The target was chloramphenicol acetyltransferase from Pseudomonadaceae.

Target sequence: MRIESRQVSIGAHTYIRSDSTLSLVASIGRFCSIGSGCTLGQEKNTHPSAWVSSHPFQYENNRLAYAPAVTHANIGHDVWIGAEATVLEGVTVGTGAIIATRALVTRDVPPYAIVGGNPARIIRFRHPDELIARLLASKWWELEIDTLKALPLDNPSQFLQAIETLERKPAASYKTLRLNKRSATEL

Starting nanobody (numbered sequentially along the chain): QVQLQESGGGLVQAGGSLRLSCAVSGSISGISGVGWYRQAPGKQREFVASIYSQGYTLYRDSVKGRFTISRDNAKNTVYLQMNSLKPEDTAVYYCNALQYDEEDIFEGTDYWGQGTQVTVSS

Predicted starting complex, target first:
């Protein structure tokens, strides 16, 4: 079976703890907190289930071909992924989402949702609808970190009031890391 | 305690429509989502649709485009509009509410209604 070469972009201020795997994931945004032992973009269709066998001997050496459809996961900004969580290929995790420890994420996660379980489901949202919409519109993850640190980060309503009245929003010159299994490149 | 009361089930011919209602009452603070599950005889209960406090909706793939979930916050009632019904939609439909714990962001309690029968004849 052929797996596409994985290229993943990783935004600034994102950290990934040890033993995590980046598989079929195309992008991880800024300010993400990714726990240890996570799998991002876990393959779900890598072996034939409707053939005589599920073993790859059937298509290695090219007599038969097995070419599963592959879609990459995408992780938004400000996502917290608990330890040992798994995000399947093709899933979009919205900005501001929280994924519980050991969750199996099989479906898209809307922005600012908290999900948990196996399979994961939405437990709740971090904020009321109006506040979520304003946080998304603010695009605060595009601002310089020193500008952000000067704002009332512990109070979303006051933060939004302050950011919405800024006459200038200094855009950060954030670097993005592009990785594949052979190399890493700054963009 | 959260109480859920379903209504709107019945017998309908294939291609027809039904609208299910789920009235939510009791200690409703902290309900993040309300949804519908169904169970046919001899089968496991399966997810159908859900709606969350921020308005986000989810559907089982086999009902997407045919079913619409909605809510009326003033009445604390969630509706499932079921169009283009098929015999395979025949099941007992259960309302479910998930109530989260304000002090443990990963904890939630499920509450279930008693179910309403939907029968789609061919």
């Amino acid at each position: 079976m052929r797996i596409e070469s994985r290229q993943v972009s990783i935004g600034a201020h994102t950290y990934i703890r040890s033993d995590s795997t980046l598989s079929l994931v195309a992008s991880i945004g800024r300010f993400c907190s990714i726990g240890s032992g996570c799998t991002l973009g876990q393959e779900k269709n890598t072996h034939p289930s409707a053939w005589v066998s599920s073993h790859p001997f059937q298509y290695e050496n090219n007599r038969l071909a097995y070419a599963p459809a592959v879609t990459h996961a995408n992780i938004g900004h400000d996502v917290w992924i608990g330890a040992e969580a798994t995000v399947l290929e093709g899933v979009t995790v919205g900005t501001g989402a929280i994924i519980a420890t050991r969750a199996l994420v099989t479906r898209d996660v809307p922005p600012y949702a908290i999900v948990g379980g196996n399979p994961a489901r939405i437990i709740r949202f971090r904020h009321p609808d109006e506040l979520i919409a304003r946080l998304l519109a603010s695009k605060w993850w595009e601002l310089e970190i020193d500008t952000l640190k000067a704002l009332p980060l512990d109070n979303p309503s006051q933060f939004l009031q302050a950011i919405e009245t800024l006459e200038r929003k200094p855009a950060a010159s954030y670097k993005t890391l592009r990785l594949n299994k052979r190399s890493a490149t700054e963009l | 305690q959260v109480q859920l009361q379903e209504s709107g089930g019945g017998l309908v011919q294939a291609g027809g429509s039904l609208r299910l209602s789920c009235a939510v009452s009791g200690s409703i603070s902290g309900i993040s989502g309300v949804g519908w599950y169904r169970q046919a005889p001899g089968k496991q209960r399966e997810f159908v649709a859900s709606i969350y406090s921020q308005g986000y909706t989810l559907y089982r793939d086999s009902v997407k485009g045919r079913f619409t979930i909605s809510r009326d916050n003033a009445k604390n009632t969630v509706y499932l509009q079921m169009n283009s019904l098929k015999p395979e939609d025949t099941a007992v439909y259960y309302c479910n509410a998930l109530q989260y714990d304000e002090e443990d962001i990963f904890e939630g309690t499920d509450y279930w209604g008693q179910g309403t029968q939907v029968t789609v004849s061919s």

All structures and binding changes were computational predictions, and none was confirmed by measurement.

The first variant, Glu107Pro, replaced a CDR3 residue that only grazed target Ile123. It was predicted to bind far less tightly than the starting nanobody, which remained the reference. No reliable binding pose emerged. So slight a contact hardly explained the loss, but proline restricts the backbone and may have distorted the loop.

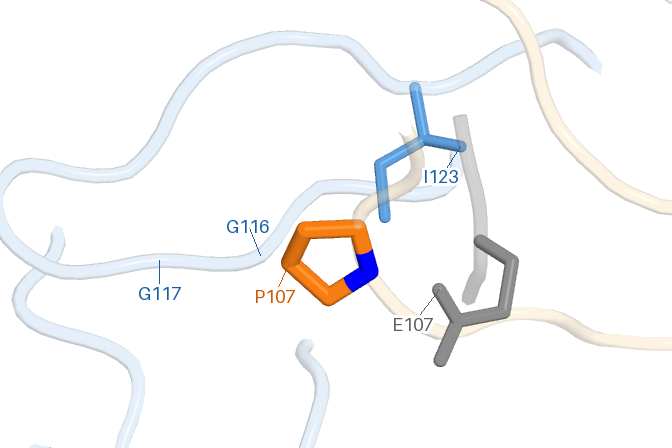
Glu107Pro near target Gly116, Gly117 and Ile123, with the old side chain gray, the new one orange and target residues blue. Only one of the repeated predictions is pictured each time, with dashes for its possible hydrogen bonds; the discussion ignores those that don't recur across predictions.

Ser32Ala+Leu98Tyr+Asp110Gln altered three binder contacts. Ser32 in CDR1 hydrogen-bonded to the backbone of target Ile123 and lay against Arg124; in CDR3, Leu98 touched Ile123 and Asp110 formed a salt bridge with Arg121. With these substitutions in place, the binder fell far below the reference in predicted affinity and could not be placed confidently. A lost hydroxyl, a bulkier ring or a lost charge could each have contributed.

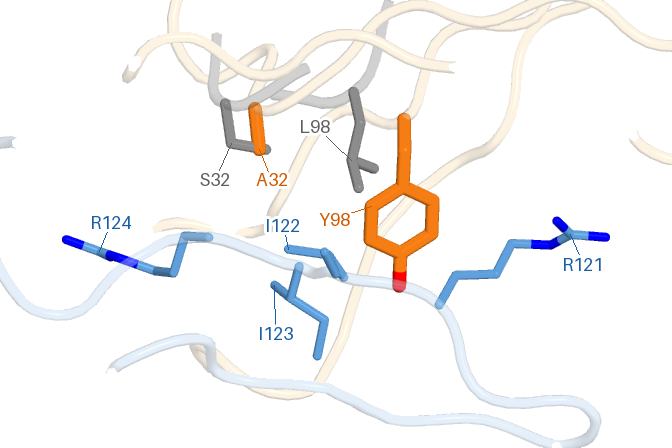
Ser32Ala and Leu98Tyr beside target Arg121, Ile122, Ile123 and Arg124.

Tyr52Phe+Gln54Val+Ile105Gln involved two loops. In CDR2, Tyr52 rested on target Ile122 and Phe125, and Gln54 on Phe125 and Asp129; in CDR3, Ile105 met Ile114 and Arg124. The combination made predicted binding stronger and became the reference. Phe52 and Val54 kept the earlier contacts and Val54 added target Pro128, whereas Gln105 only brushed Trp80, Ile114, Ile123 and Arg124. A less polar CDR2 may have suited the surface around Phe125, although this variant isolated no single substitution.

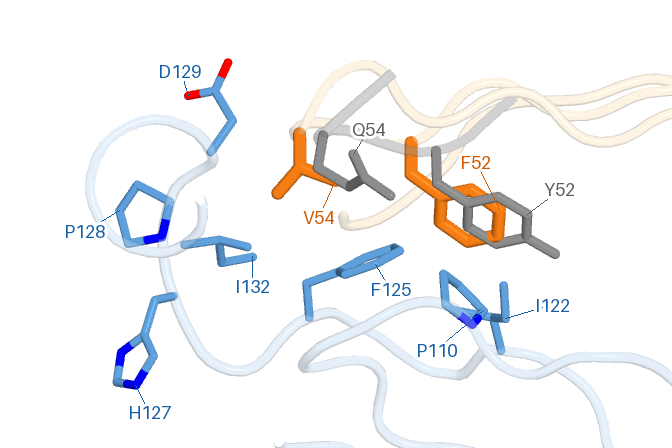
Gln54Val and Tyr52Phe with target Pro110, Ile122, Phe125, Pro128 and Asp129.

Phe106Tyr added a hydroxyl to the CDR3 ring that nestled among target Trp80, Ile98, Ala100 and Ile114. In its presence, modelled binding appeared greatly diminished, and no dependable pose was found. This nonpolar pocket probably offered the hydroxyl too little room or no hydrogen-bond partner.

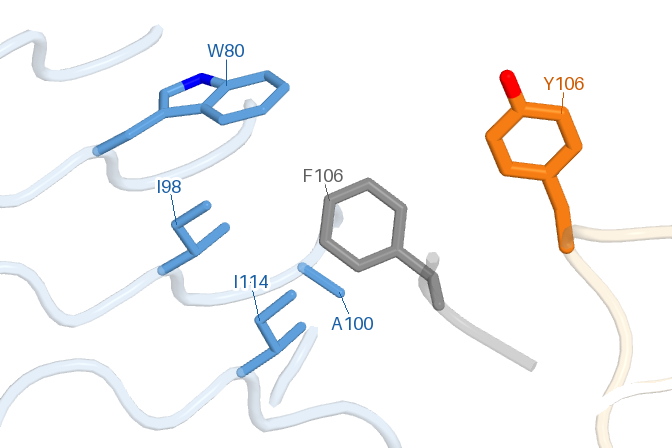
Phe106Tyr, overlaid on the reference pose, among target Trp80, Ile98, Ala100 and Ile114.

Val54Asp+Gln105Ile+Glu107Gln replaced the valine lying on target Phe125, Pro128 and Asp129, together with two CDR3 residues that made only glancing contacts. After these substitutions, the binder showed a large predicted loss in affinity and had no well-defined pose. Asp54 would have brought a negative charge close to target Asp129, a plausible cause that could not be separated from the other changes.

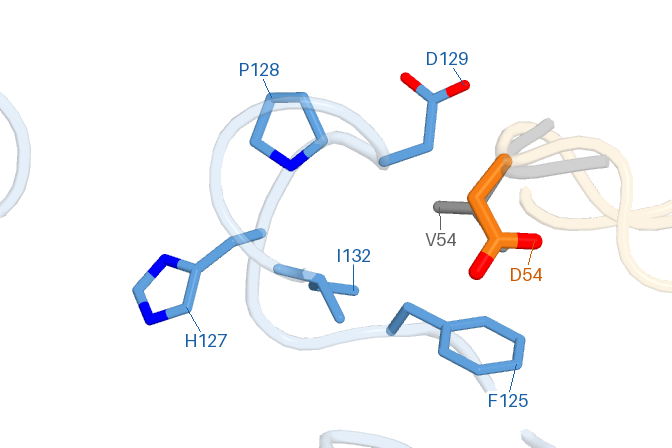
Val54Asp, overlaid on the reference pose, near target Phe125, Pro128 and Asp129.

Ser32Ala was next examined singly, at the residue hydrogen-bonded to the target Ile123 backbone. Taken alone, it was expected to bind much less tightly than the reference, and its placement was uncertain. Because alanine differs from serine only by the hydroxyl, that group probably helped anchor CDR1.

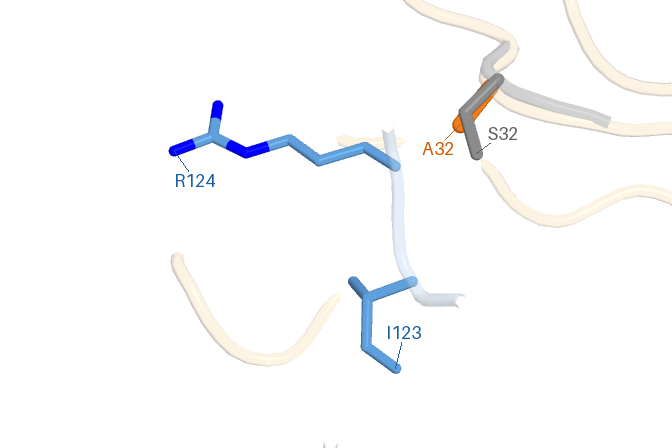
Ser32Ala, overlaid on the reference pose, beside target Ile123 and Arg124.

Phe52Tyr restored the original CDR2 residue where phenylalanine lay against target Ile122 and Phe125. With it in place, the binder roughly matched the reference in predicted affinity, and Phe52 was kept. Tyrosine touched the same two residues, suggesting that the ring did the work and the hydroxyl mattered little.

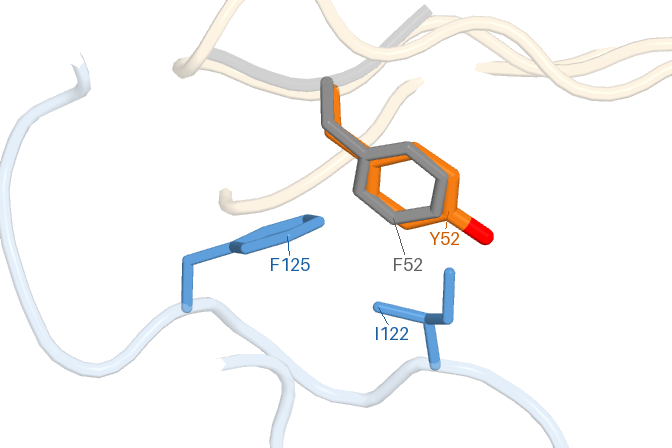
Phe52Tyr against target Ile122 and Phe125.

Tyr56Met exchanged a CDR2 ring that covered target Pro110, Ile122 and Phe125 for a flexible chain. This made predicted binding much weaker, leaving no trustworthy pose. Although hydrophobic, methionine probably could not reproduce the broad, flat face of tyrosine.

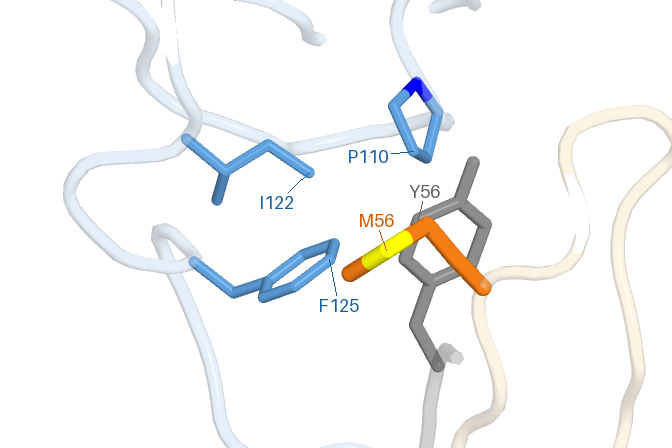
Tyr56Met with target Pro110, Ile122 and Phe125.

Tyr56Met+Gln105Glu+Glu107Ile combined the same substitution with changes at two CDR3 residues that lightly touched target Ile123 and, for Gln105, also Trp80, Ile114 and Arg124. In their presence, computed binding appeared sharply reduced, again without a credible pose. Tyr56Met alone had caused a large loss, so little could be inferred about the other two.

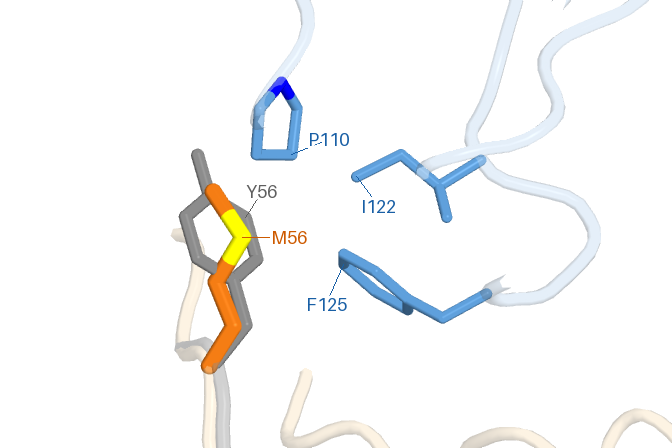
Tyr56Met, overlaid on the reference pose, near target Pro110, Ile122 and Phe125.

Ser32Trp put the largest side chain in place of the small CDR1 residue beside target Ile123 and Arg124. After this substitution, the binder showed a steep predicted drop in affinity. It adopted a different pose, in which Trp32 lay against target Thr95. The indole presumably could neither fit the original site nor reproduce the hydrogen bond of serine.

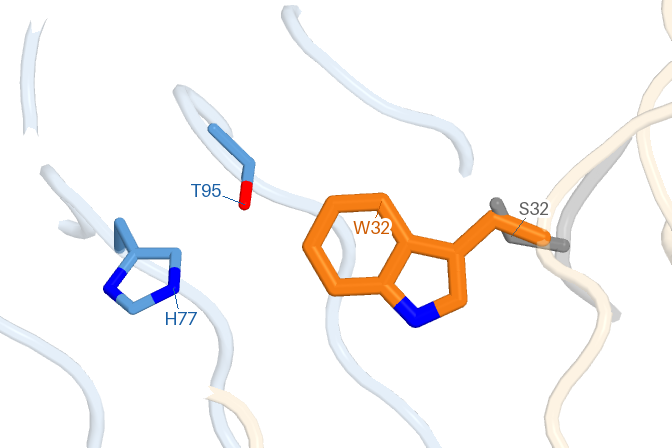
Ser32Trp, with the old binder overlaid on the new pose, near target His77 and Thr95.

Tyr56Ile introduced a branched aliphatic residue where tyrosine spanned target Pro110, Ile122 and Phe125. On its own, this variant was predicted to bind far more weakly than the reference and could not be positioned reliably. As with methionine, hydrophobicity seemed insufficient without the ring or its hydroxyl.

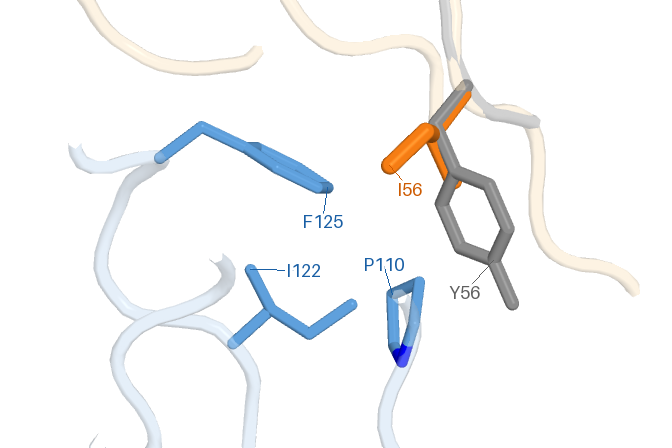
Tyr56Ile, overlaid on the reference pose, near target Pro110, Ile122 and Phe125.

Gln105Ile returned the starting residue to CDR3, where glutamine skimmed target Trp80, Ile114, Ile123 and Arg124. With isoleucine in place, the binder outperformed the reference in predicted affinity and replaced it. Ile105 packed against target Ile114, probably a better match than a polar amide, although binder Val54 lost its contact with Pro128. The result suggested that the gain from Tyr52Phe+Gln54Val+Ile105Gln had come despite Gln105 and, since Phe52 and Tyr52 performed alike, mainly from Val54.

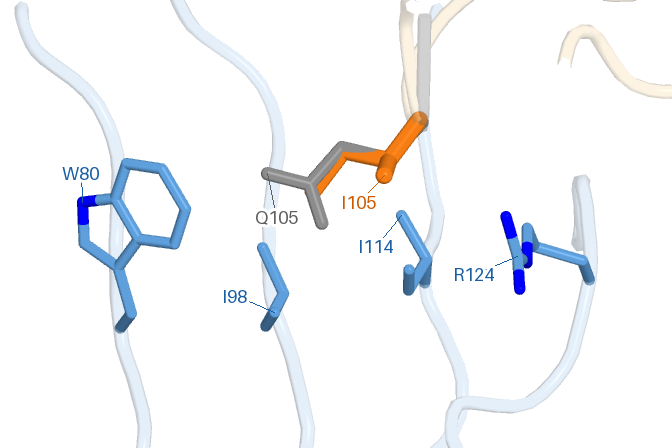
Gln105Ile among target Trp80, Ile98, Ile114 and Arg124.

Phe106Glu substituted a carboxylate for the ring enclosed by target Trp80, Ile98, Ala100 and Ile114. It made predicted binding weaker. Glu106 retained only the Ala100 contact, consistent with a pocket that favored a nonpolar ring. The contacts did not explain why the loss was milder than that seen earlier with tyrosine.

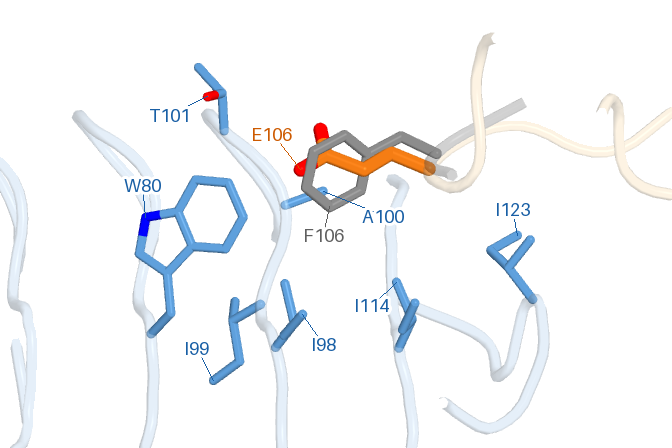
Phe106Glu with target Trp80, Ile98, Ala100 and Ile114.

Phe52Ile replaced the CDR2 ring resting on target Ile122 and Phe125. In its presence, modelled binding appeared greatly diminished, and no convincing pose was obtained. Because phenylalanine and tyrosine had been interchangeable here, the site probably needed an aromatic shape that isoleucine could not supply.

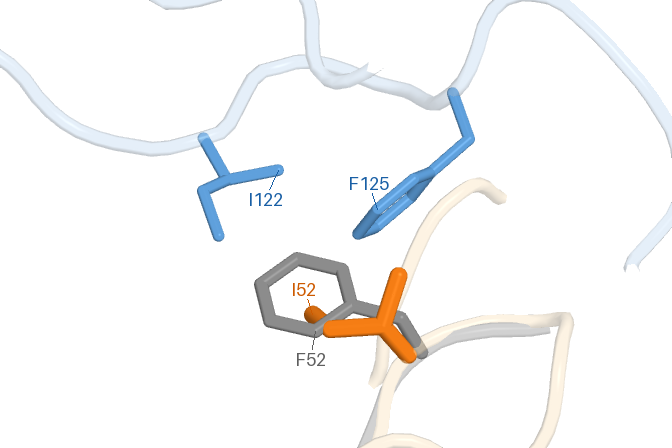
Phe52Ile, overlaid on the reference pose, beside target Ile122 and Phe125.

Ser32Pro+Phe52Tyr+Ile105Phe changed one residue in each CDR: the serine bonded to the target Ile123 backbone, the ring on Ile122 and Phe125, and the isoleucine on Ile114. After these substitutions, the binder showed a large predicted loss in affinity, with its pose unresolved. Phe52Tyr had been tolerated earlier, so proline in place of the serine, or crowding by Phe105, was the likelier cause.

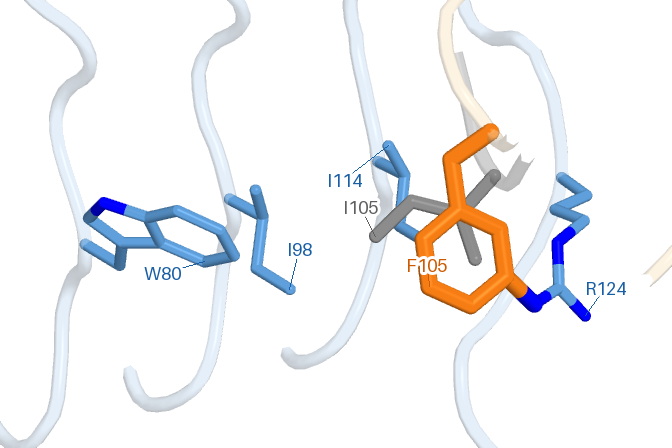
Ile105Phe near target Trp80, Ile98, Ile114 and Arg124.

Ser32Asn+Phe106Ile+Glu107Val altered the same serine, the ring in the target Trp80 pocket, and the glutamate that grazed Ile123. Together, they were expected to bind far less tightly than the reference, and the model gave no secure placement. Asparagine may have been too long to mimic serine and isoleucine too small to fill the pocket, but individual effects were not resolved.

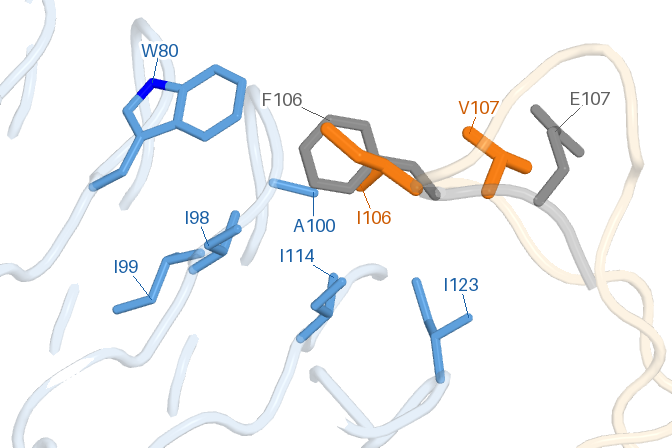
Phe106Ile and Glu107Val with target Trp80, Ile98, Ala100, Ile114 and Ile123.

Tyr100Phe removed the hydroxyl from a CDR3 ring lying against target Arg124. With it in place, the binder was about level with the reference in predicted affinity, and Tyr100 was retained. Phe100 kept the Arg124 contact, which therefore probably depended on the ring.

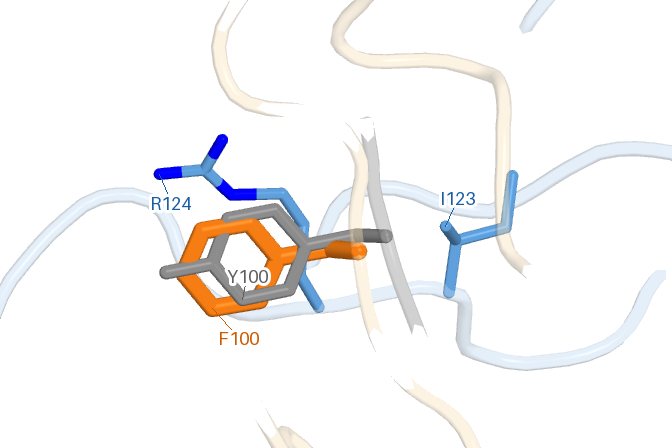
Tyr100Phe beside target Ile123 and Arg124.

The best design overall was the reference established by Gln105Ile, which differed from the starting nanobody only by Tyr52Phe+Gln54Val. It was predicted to bind far better than the start, and its interface was modelled with moderate confidence.

Final sequence: QVQLQESGGGLVQAGGSLRLSCAVSGSISGISGVGWYRQAPGKQREFVASIFSVGYTLYRDSVKGRFTISRDNAKNTVYLQMNSLKPEDTAVYYCNALQYDEEDIFEGTDYWGQGTQVTVSS

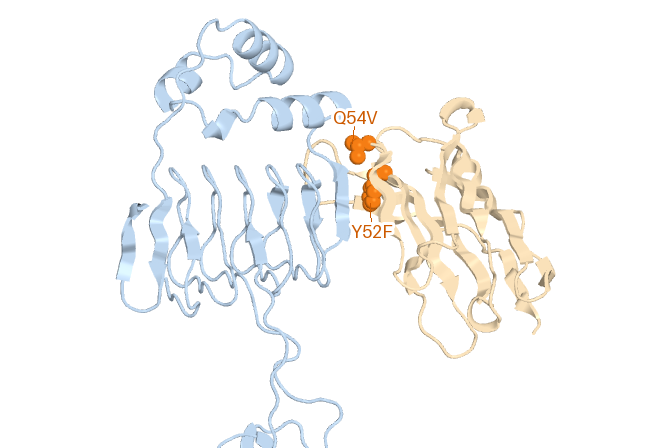
The final complex, with the target pale blue, the binder pale orange and side chains that differ from the start shown as orange spheres.

Overall, the predictions favored a binder that covered the target stretch from Arg121 to Phe125 and filled the nearby pocket of Trp80, Ile98, Ala100 and Ile114. That pocket preferred phenylalanine at binder position 106, with isoleucine rather than glutamine alongside at 105. The surface around target Ile122 and Phe125 favored phenylalanine or tyrosine at binder position 52, tyrosine at 56 and, by inference, a small nonpolar residue such as valine at 54. Binder Ser32 supplied a hydrogen bond to the target Ile123 backbone, and either phenylalanine or tyrosine served at 100 against target Arg124. Binder Leu98 and the salt bridge from Asp110 to target Arg121 persisted, but neither was tested singly. The predictions argued against replacing binder Ser32, placing aliphatic residues at 52 or 56, adding a hydroxyl or charge at 106, and introducing proline at 107. Less certainly, they also disfavored an acidic residue at 54, next to target Asp129.